# Reading a nanobody interface on a DUF4326 domain-containing protein

Target, a DUF4326 domain-containing protein (possibly a single domain of it): MKPDITVVNKHHKAVGEYIGRGSPLGNPIPINNEIGDTRTVVIAKYKVWLDQKIADEDPVVCNELNRLAHIVMQDKPLRLVCYCKPQACHGDVIRAVLLKALKDLK

Starting binder, a 125-residue nanobody: QVQLQESGGGLVQAGGSLRLSCAASGHTSIIAAVGWFRQAPGKEREFVGAIRFFGRITSYADSVKDRFTISRDNAKNTVYLEMNNLKPEDTAVYYCAAGDGLFGLTYGESDYIYWGQGTQVTVSS

Co-folded model of the target and the binder:
């Protein structure tokens, strides 16, 4: 079975699991306009942050990742809800991490 | 609805080797980690080692490190505990346990949902 994980925009009336600010996986990285941070740079910094939280076995982050993964492990679609799609966002990083973990499970 | 069955226990001379099997059946697609625990008579059950399926990461109690190896045969839904250079203090009932956590290491019994019935390992001096 192919895992079904998509990142969707909340303004499109999407129903799913919220990953924006205030959630355990919300992007904590501020944009620093003085050094010219771009969306690409902020997303790359998010990936480093998330990888470090996984490596540190941070319970808040790891528990939320497990909760999301369990939805897909039950063969249910997982919709990661944010405000940034169709633009690239931290949800794309979360999706990639989950897909990799589910692939290695098999 | 996951069932676990240990096998491979028995009597072995000190210095010998033994391989335990933990076969899973039922809804095995939710299993993301398998741990091994053991309980000697009159003692509390203690962690032996575990394998987390994501990243194929293994961890071991200090007392068994370098002597015990955990491996997984995904095609058979089976996890193995290979025990080498066995000592009398390794005598115990060995349990396998399964959890659904893909992320984060778990050493405690509370992180495991499903448990086998145990298999006896006796190491004679």
């Amino acid at each position: 079975m192919k895992p079904d994980i998509t990142v969707v925009n909340k303004h499109h009336k999407a129903v799913g699991e919220y990953i924006g600010r205030g959630s355990p996986l919300g992007n904590p990285i501020p944009i620093n306009n003085e050094i010219g941070d771009t969306r690409t740079v902020v997303i790359a910094k998010y990936k480093v942050w998330l990888d470090q939280k996984i490596a540190d076995e941070d319970p808040v982050v790891c528990n939320e990742l497990n909760r999301l993964a369990h939805i897909v492990m039950q063969d249910k679609p997982l919709r990661l809800v944010c405000y940034c799609k169709p633009q690239a966002c931290h949800g794309d990083v979360i999706r990639a991490v989950l897909l990799k973990a589910l692939k290695d499970l098999k | 609805q996951v069932q676990l069955q240990e096998s491979g226990g028995g009597l072995v001379q000190a210095g010998g080797s033994l391989r335990l099997s933990c076969a899973a059946s039922g809804h095995t697609s939710i299993i993301a980690a398998v741990g091994w625990f053991r309980q000697a008579p009159g003692k509390e059950r203690e962690f032996v080692g575990a394998i987390r399926f994501f990243g194929r990461i293994t961890s071991y109690a200090d007392s068994v490190k370098d002597r015990f190896t955990i491996s997984r045969d995904n095609a058979k839904n089976t996890v193995y505990l290979e025990m080498n250079n066995l000592k009398p203090e390794d005598t115990a009932v060995y349990y396998c346990a399964a959890g659904d956590g893909l992320f984060g290491l778990t050493y405690g019994e509370s992180d495991y949902i499903y448990w086998g019935q145990g298999t006896q390992v006796t190491v004679s001096s």

The site was mostly helical. It combined the target's stretch from I54 to H70, including the loop residue E57, with its C-terminal stretch from V97 to K106. In the starting model, the binder's CDR3 reached both stretches, CDR2 met target E57 and the C-terminal helix, and two framework residues hydrogen-bonded to the backbone at the end of the target chain.

Every structure and outcome here came from computational prediction of the complex, and none was measured. Residues are numbered sequentially along each chain, without an antibody numbering scheme.

## CDR3 beside target N66 and H70

The predicted effect of the binder edit G101N on binding was strongly favorable. The glycine in CDR3 had only grazed target N66 and H70, whereas the asparagine rested against N66 and formed a hydrogen bond with H70. A small amide suits such polar neighbors, so the gain plausibly came from giving them a partner where there had been no side chain. This variant became the running best.

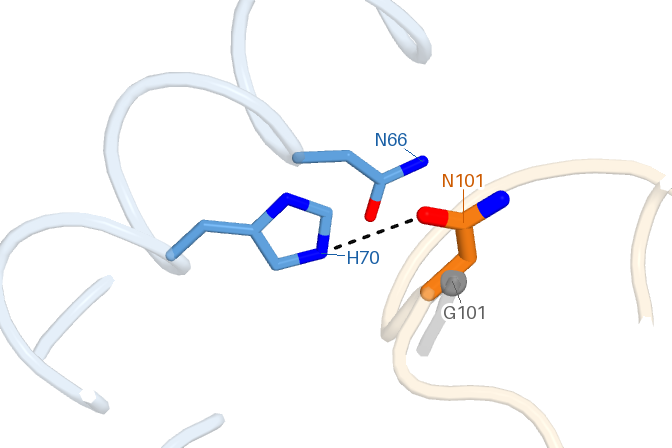
G101N beside target N66 and H70, with the old residue in gray, the new side chain in orange and target residues in blue. The close-ups each come from a single predicted structure, whose polar contacts are dashed; the description keeps to bonds found in a majority of the models.

## CDR2 near target E57 and D104

R52D was predicted to make the binder far less potent at binding the target than the running best. Binder R52 had formed a salt bridge with target E57, and the shorter, negatively charged aspartate found no stable partner. The damage spread: binder F53 came off target L105, binder F54 came off target K100, and framework R72 lost its hydrogen bond to the backbone of target L105. The salt bridge may therefore have helped position this whole side of the nanobody. Arginine stayed.

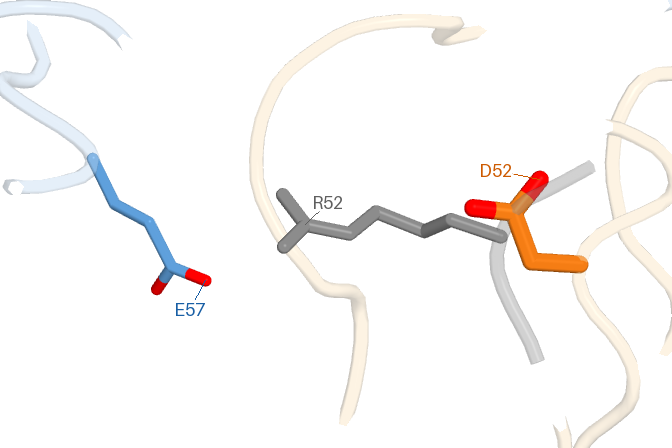
R52D in the binder, shown with target E57.

Relative to the running best, G55S probably bound worse, according to the prediction. The CDR2 glycine had lightly brushed target D104, and the serine held no consistent contact. So faint a contact explains little, but glycine can adopt backbone angles that other residues find costly, and the loop may have needed that freedom. The edit was dropped.

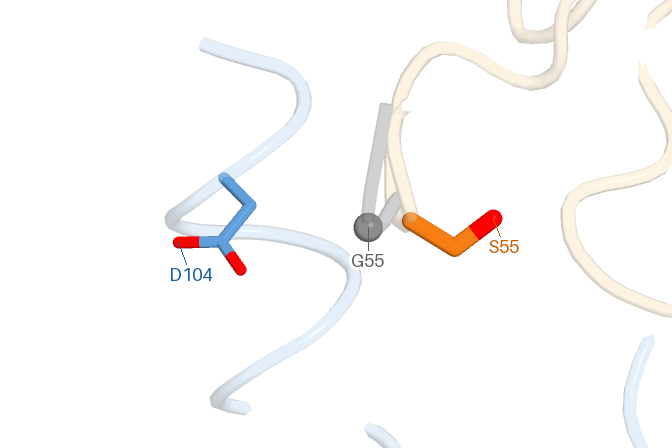
G55S in the binder, shown with target D104.

## The aromatic residues facing the target helices

With F103D in place, the binder fell far short of the running best in predicted binding. Binder F103, in CDR3, had nestled among target I54, C62, L65, N66, V97, L98 and A101, while its backbone hydrogen-bonded to N66. With aspartate, the binder could not be placed reliably on the target at all. This pocket was largely nonpolar, and burying a carboxylate there would presumably strip away its water with little in return. Phenylalanine was retained.

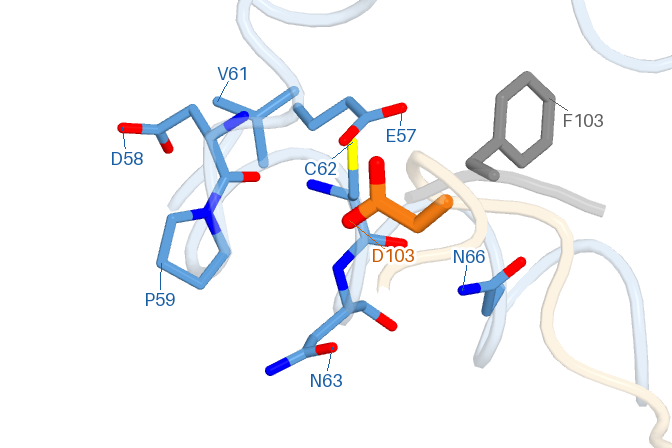
F103D laid onto the earlier design's pose, with target residues including E57, C62 and N66.

The computed effect of F54K on binding was unfavorable. Binder F54, in CDR2, had lain across target K100, A101 and D104. The lysine kept A101 and D104 but lost K100, and no salt bridge with D104 appeared. A flat ring can cover the hydrocarbon portions of charged side chains, while a second positive charge may have been unwelcome beside target K100. The running best was unchanged.

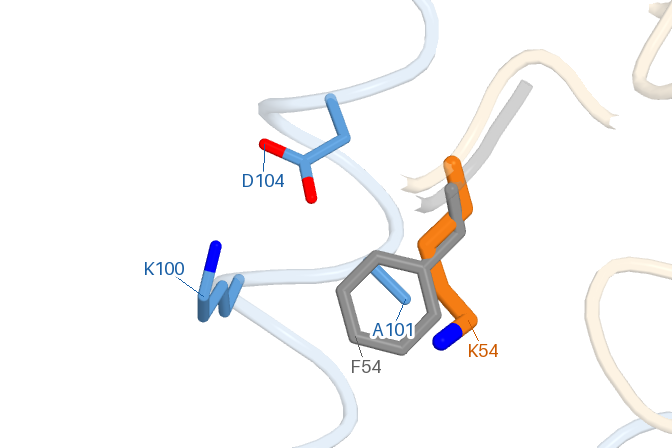
F54K in the binder, shown with target K100, A101 and D104.

## Along the CDR3 loop

G108E was expected to leave the binder about as potent at binding the target as the running best. Neither glycine nor glutamate engaged the target steadily from this CDR3 position. Nearby, binder L105 moved from target E57 to target P59, C62 and N63. An edit outside the interface could thus rearrange contacts within it with no clear benefit, and this one was not carried forward.

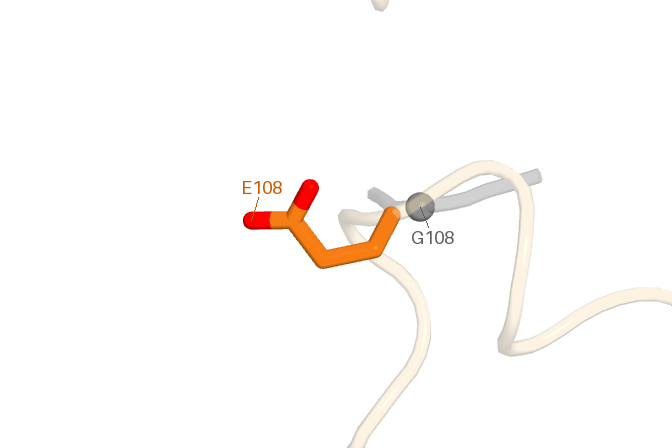
G108E in the binder, with no target residue close enough to draw.

Compared with the running best, F103E was modelled as binding far worse. The phenylalanine's packing between the target helices gave way to a complex with no dependable arrangement. Glutamate reaches one methylene farther than aspartate but carries the same charge, so the extra length apparently did nothing to relieve the mismatch with a nonpolar pocket. The variant was discarded.

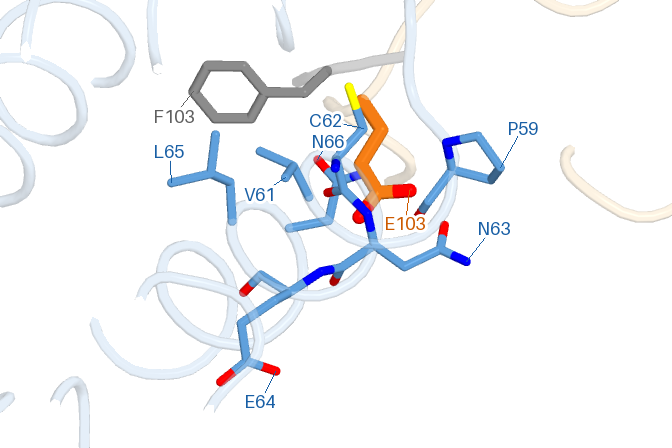
F103E laid onto the earlier design's pose, with target residues including C62, L65 and N66.

With D100Y in place, the binder underperformed the running best in predicted binding. Binder D100 had leaned on target H70 and hydrogen-bonded to it through both backbone and side chain. Tyrosine preserved the packing and the backbone bond but gave up the side-chain bond. Binder I30, in CDR1, gained a contact with target M73, which evidently did not compensate. A short hydrogen-bond acceptor seemed to suit the histidine better than a bulky ring, and aspartate stayed.

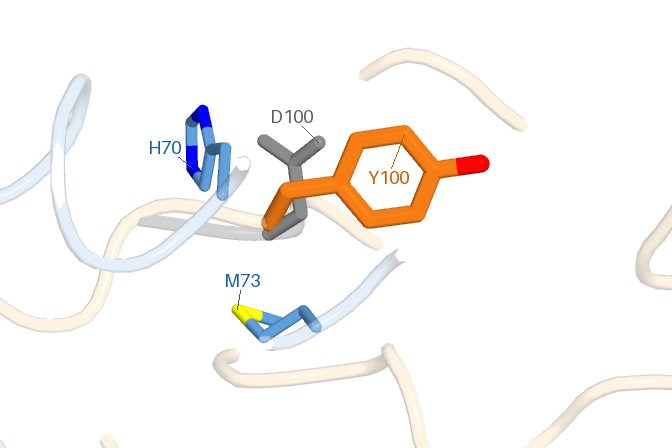
D100Y in the binder, shown with target H70 and M73.

## The flank of CDR2

The predicted effect of I57K on binding was favorable. Binder position 57 had no lasting contact with the target as either isoleucine or lysine. Elsewhere, framework R72 gained a hydrogen bond to the backbone of target D104, and binder L102 settled against target A69. The edit may have subtly changed how the nanobody sat, though the contacts did not reveal how. The running best now carried G101N and I57K.

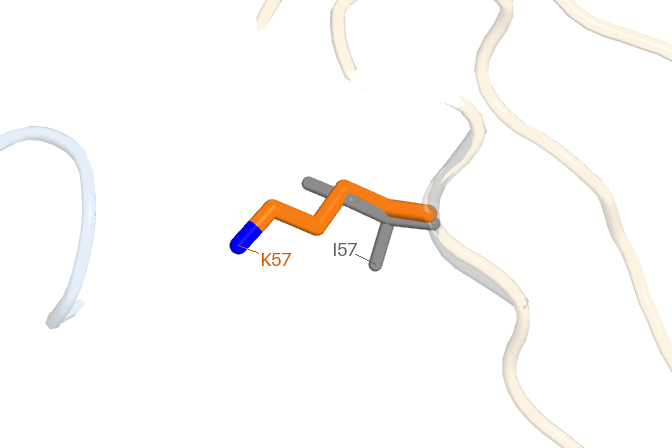
I57K in the binder, with no target residue near enough to appear.

## CDR3 between the target helices

F103D, tried on this new background, was predicted to render the binder far less potent at binding the target than the running best. Phenylalanine had still occupied the same pocket, and aspartate again left the binder without a credible placement. Whatever I57K contributed did not appear to offset a charge at this position, and the edit was rejected.

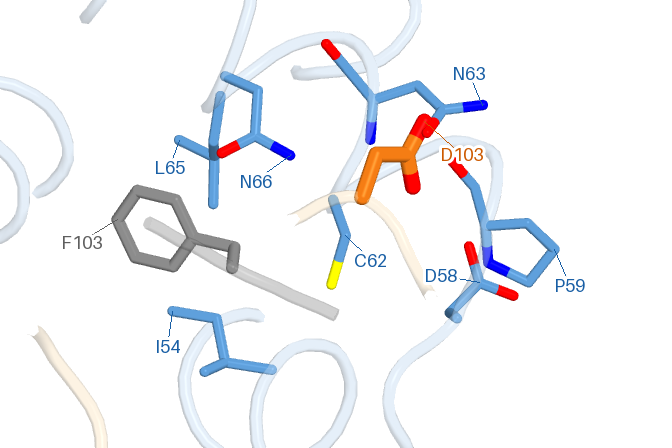
F103D laid onto the earlier design's pose, with target residues including I54, C62, L65 and N66.

Relative to the running best, the binder edit L102M probably bound about the same in the model. The leucine had touched target A69, A101 and L105, with a backbone hydrogen bond to target N66. Methionine kept all of these and also reached target M73 and L102. Both side chains suit a greasy surface, and the cost of ordering the more flexible methionine may have cancelled its extra reach. Leucine remained.

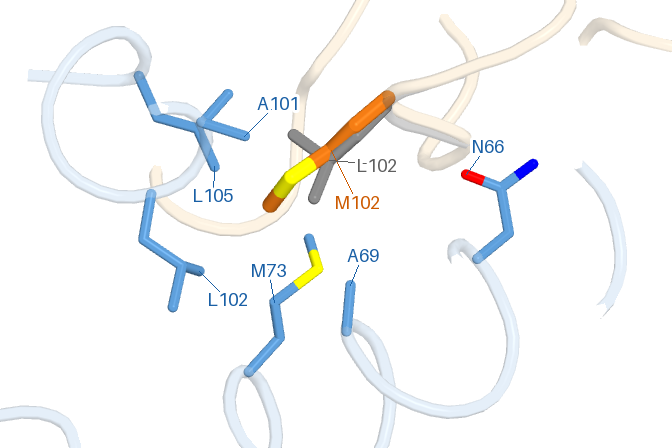
Binder L102M, shown with target N66, A69, M73, A101, L102 and L105.

With F103R in place, the binder's computed binding lagged far behind the running best. Where phenylalanine had filled the pocket, arginine yielded no trustworthy model of the complex, so its contacts could not be read. A positive charge had now fared as the negative ones had, suggesting that the pocket disfavored charge of either sign, although arginine's length may also have mattered. The edit was not kept.

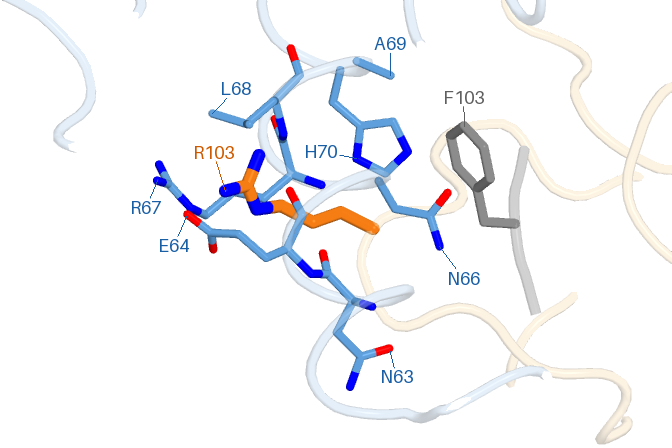
F103R laid onto the earlier design's pose, with target residues including N66, A69 and H70.

## The CDR2 backbone at target D104

G55S, repeated with I57K present, had a strongly unfavorable predicted effect on binding. In this running best, binder G55 made a backbone hydrogen bond to target D104, and serine abolished it. Framework R72 also lost its bond to the backbone of D104, and binder L102 withdrew from target A69 and A101. The penalty was larger than before, perhaps because more of the interface now depended on a loop shape that favored glycine. Glycine was kept.

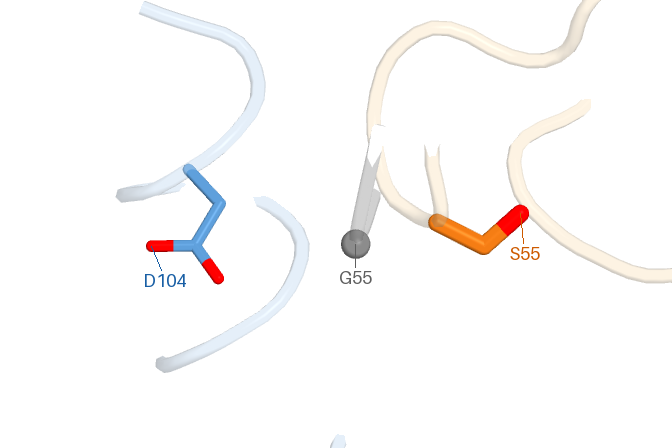
G55S in the binder carrying I57K, shown with target D104.

## Side-chain packing on the helical face

F103M was predicted to leave the binder roughly as potent at binding the target as the running best. Methionine still pressed against target I54, C62 and L65 and kept the backbone hydrogen bond to N66. It no longer packed against target N66, V97, L98 or A101, and binder F54 slipped off target D104. Nonpolar character thus seemed to matter more here than an aromatic ring or full coverage of the pocket. With no clear gain, phenylalanine stayed.

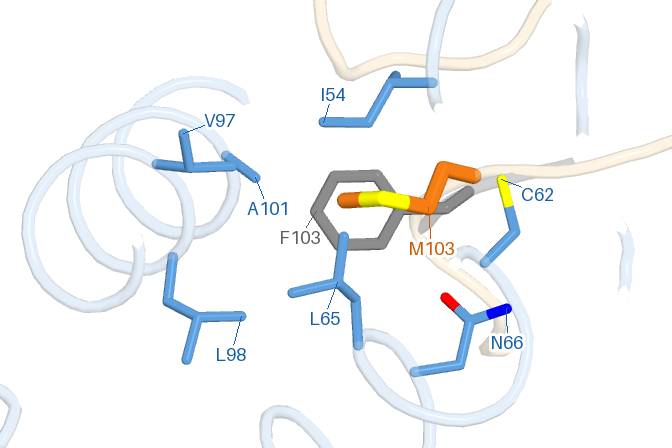
F103M in the binder, shown with target I54, C62, L65, N66, V97, L98 and A101.

Relative to the running best, F103Y was expected to bind worse. Tyrosine retained target I54, C62, L65, N66 and V97 and the backbone bond, but lost L98 and A101. Framework R72 also lost its bond to the backbone of target D104. Tyrosine preserved more of the pocket contacts than methionine yet did not hold level as methionine had, which suggested that its polar hydroxyl, fixed on a rigid ring, was hard to accommodate. The variant was set aside.

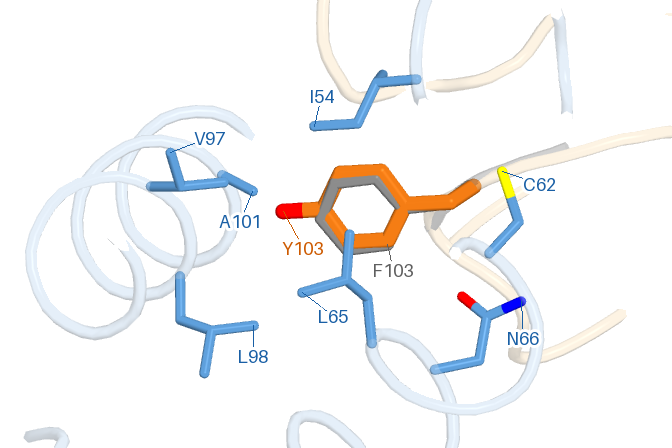
F103Y in the binder, shown with target I54, C62, L65, N66, V97, L98 and A101.

With F54M in place, the binder underperformed the running best in modelled binding. Of the ring's partners, target K100, A101 and D104, methionine held only A101. Framework R72 and N74 lost their hydrogen bonds to the backbone of target D104 and K106, respectively, and binder L102 came away from target A101. Since lysine and methionine both fell short here, charge alone was an unlikely explanation, and the broad, rigid ring was probably what counted. F54 was retained.

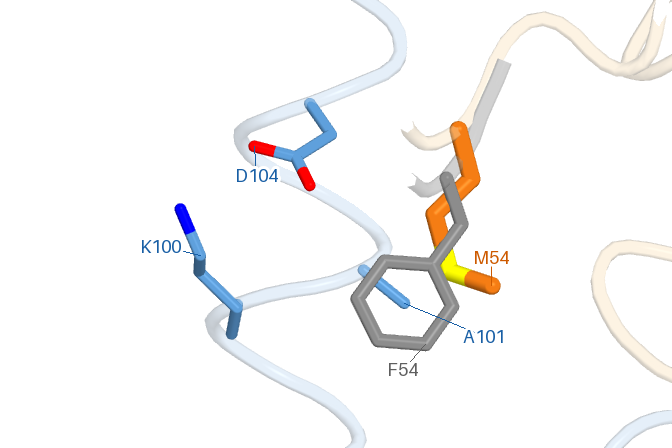
F54M in the binder, shown with target K100, A101 and D104.

## CDR3 against the target's E57 loop

The computed effect of the binder edit L105P on binding was favorable. Proline sat against target E57, as leucine had. Meanwhile, binder L102 gained a contact with the target's own L102, and binder F54 lost its contact with target D104. That trade did not clearly explain the gain. Proline restricts the backbone and may have steadied CDR3 in a shape that fitted the site. The edit was carried forward.

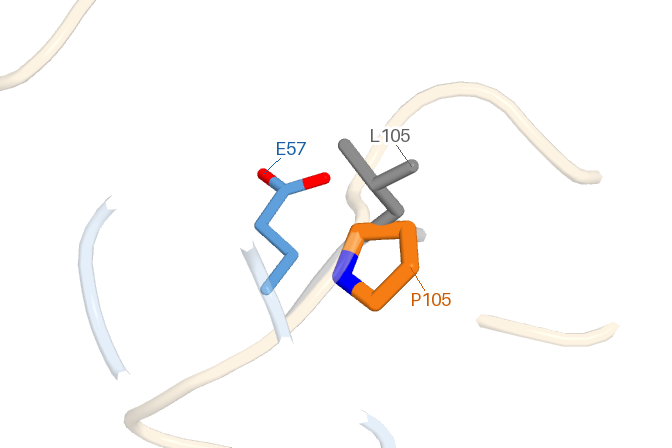
Binder L105P, shown with target E57.

## The interface as a whole

The overall best design combined I57K, G101N and L105P. It was predicted to bind far better than the starting nanobody, and its interface was modelled with confidence.

Final sequence: QVQLQESGGGLVQAGGSLRLSCAASGHTSIIAAVGWFRQAPGKEREFVGAIRFFGRKTSYADSVKDRFTISRDNAKNTVYLEMNNLKPEDTAVYYCAAGDNLFGPTYGESDYIYWGQGTQVTVSS

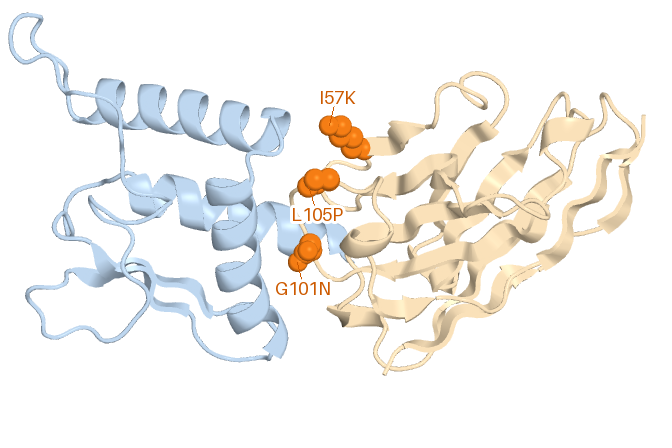
The whole final complex, with the target in pale blue, the binder in pale orange and the side chains that differ from the start as orange spheres.

The predictions favored a nonpolar anchor at binder position 103, either phenylalanine or methionine, in the pocket around target I54, C62 and L65. Leucine and methionine served about equally beside it at binder 102. Along the polar rim formed by target N66 and H70, they favored the short hydrogen-bonding side chains of binder D100 and N101. In CDR2, they favored R52 to pair with target E57, a phenyl ring at 54 to lie on the C-terminal helix, and glycine at 55 to let the backbone approach target D104. Framework R72 and N74 held the end of the target chain, though neither was varied. Binder K57 and P105 were also preferred, probably for indirect reasons.

Above all, the predictions argued against a charge at binder 103, an acid at 52 and serine in place of G55. They also disfavored tyrosine at 100 or 103 and a flexible chain in place of the ring at 54.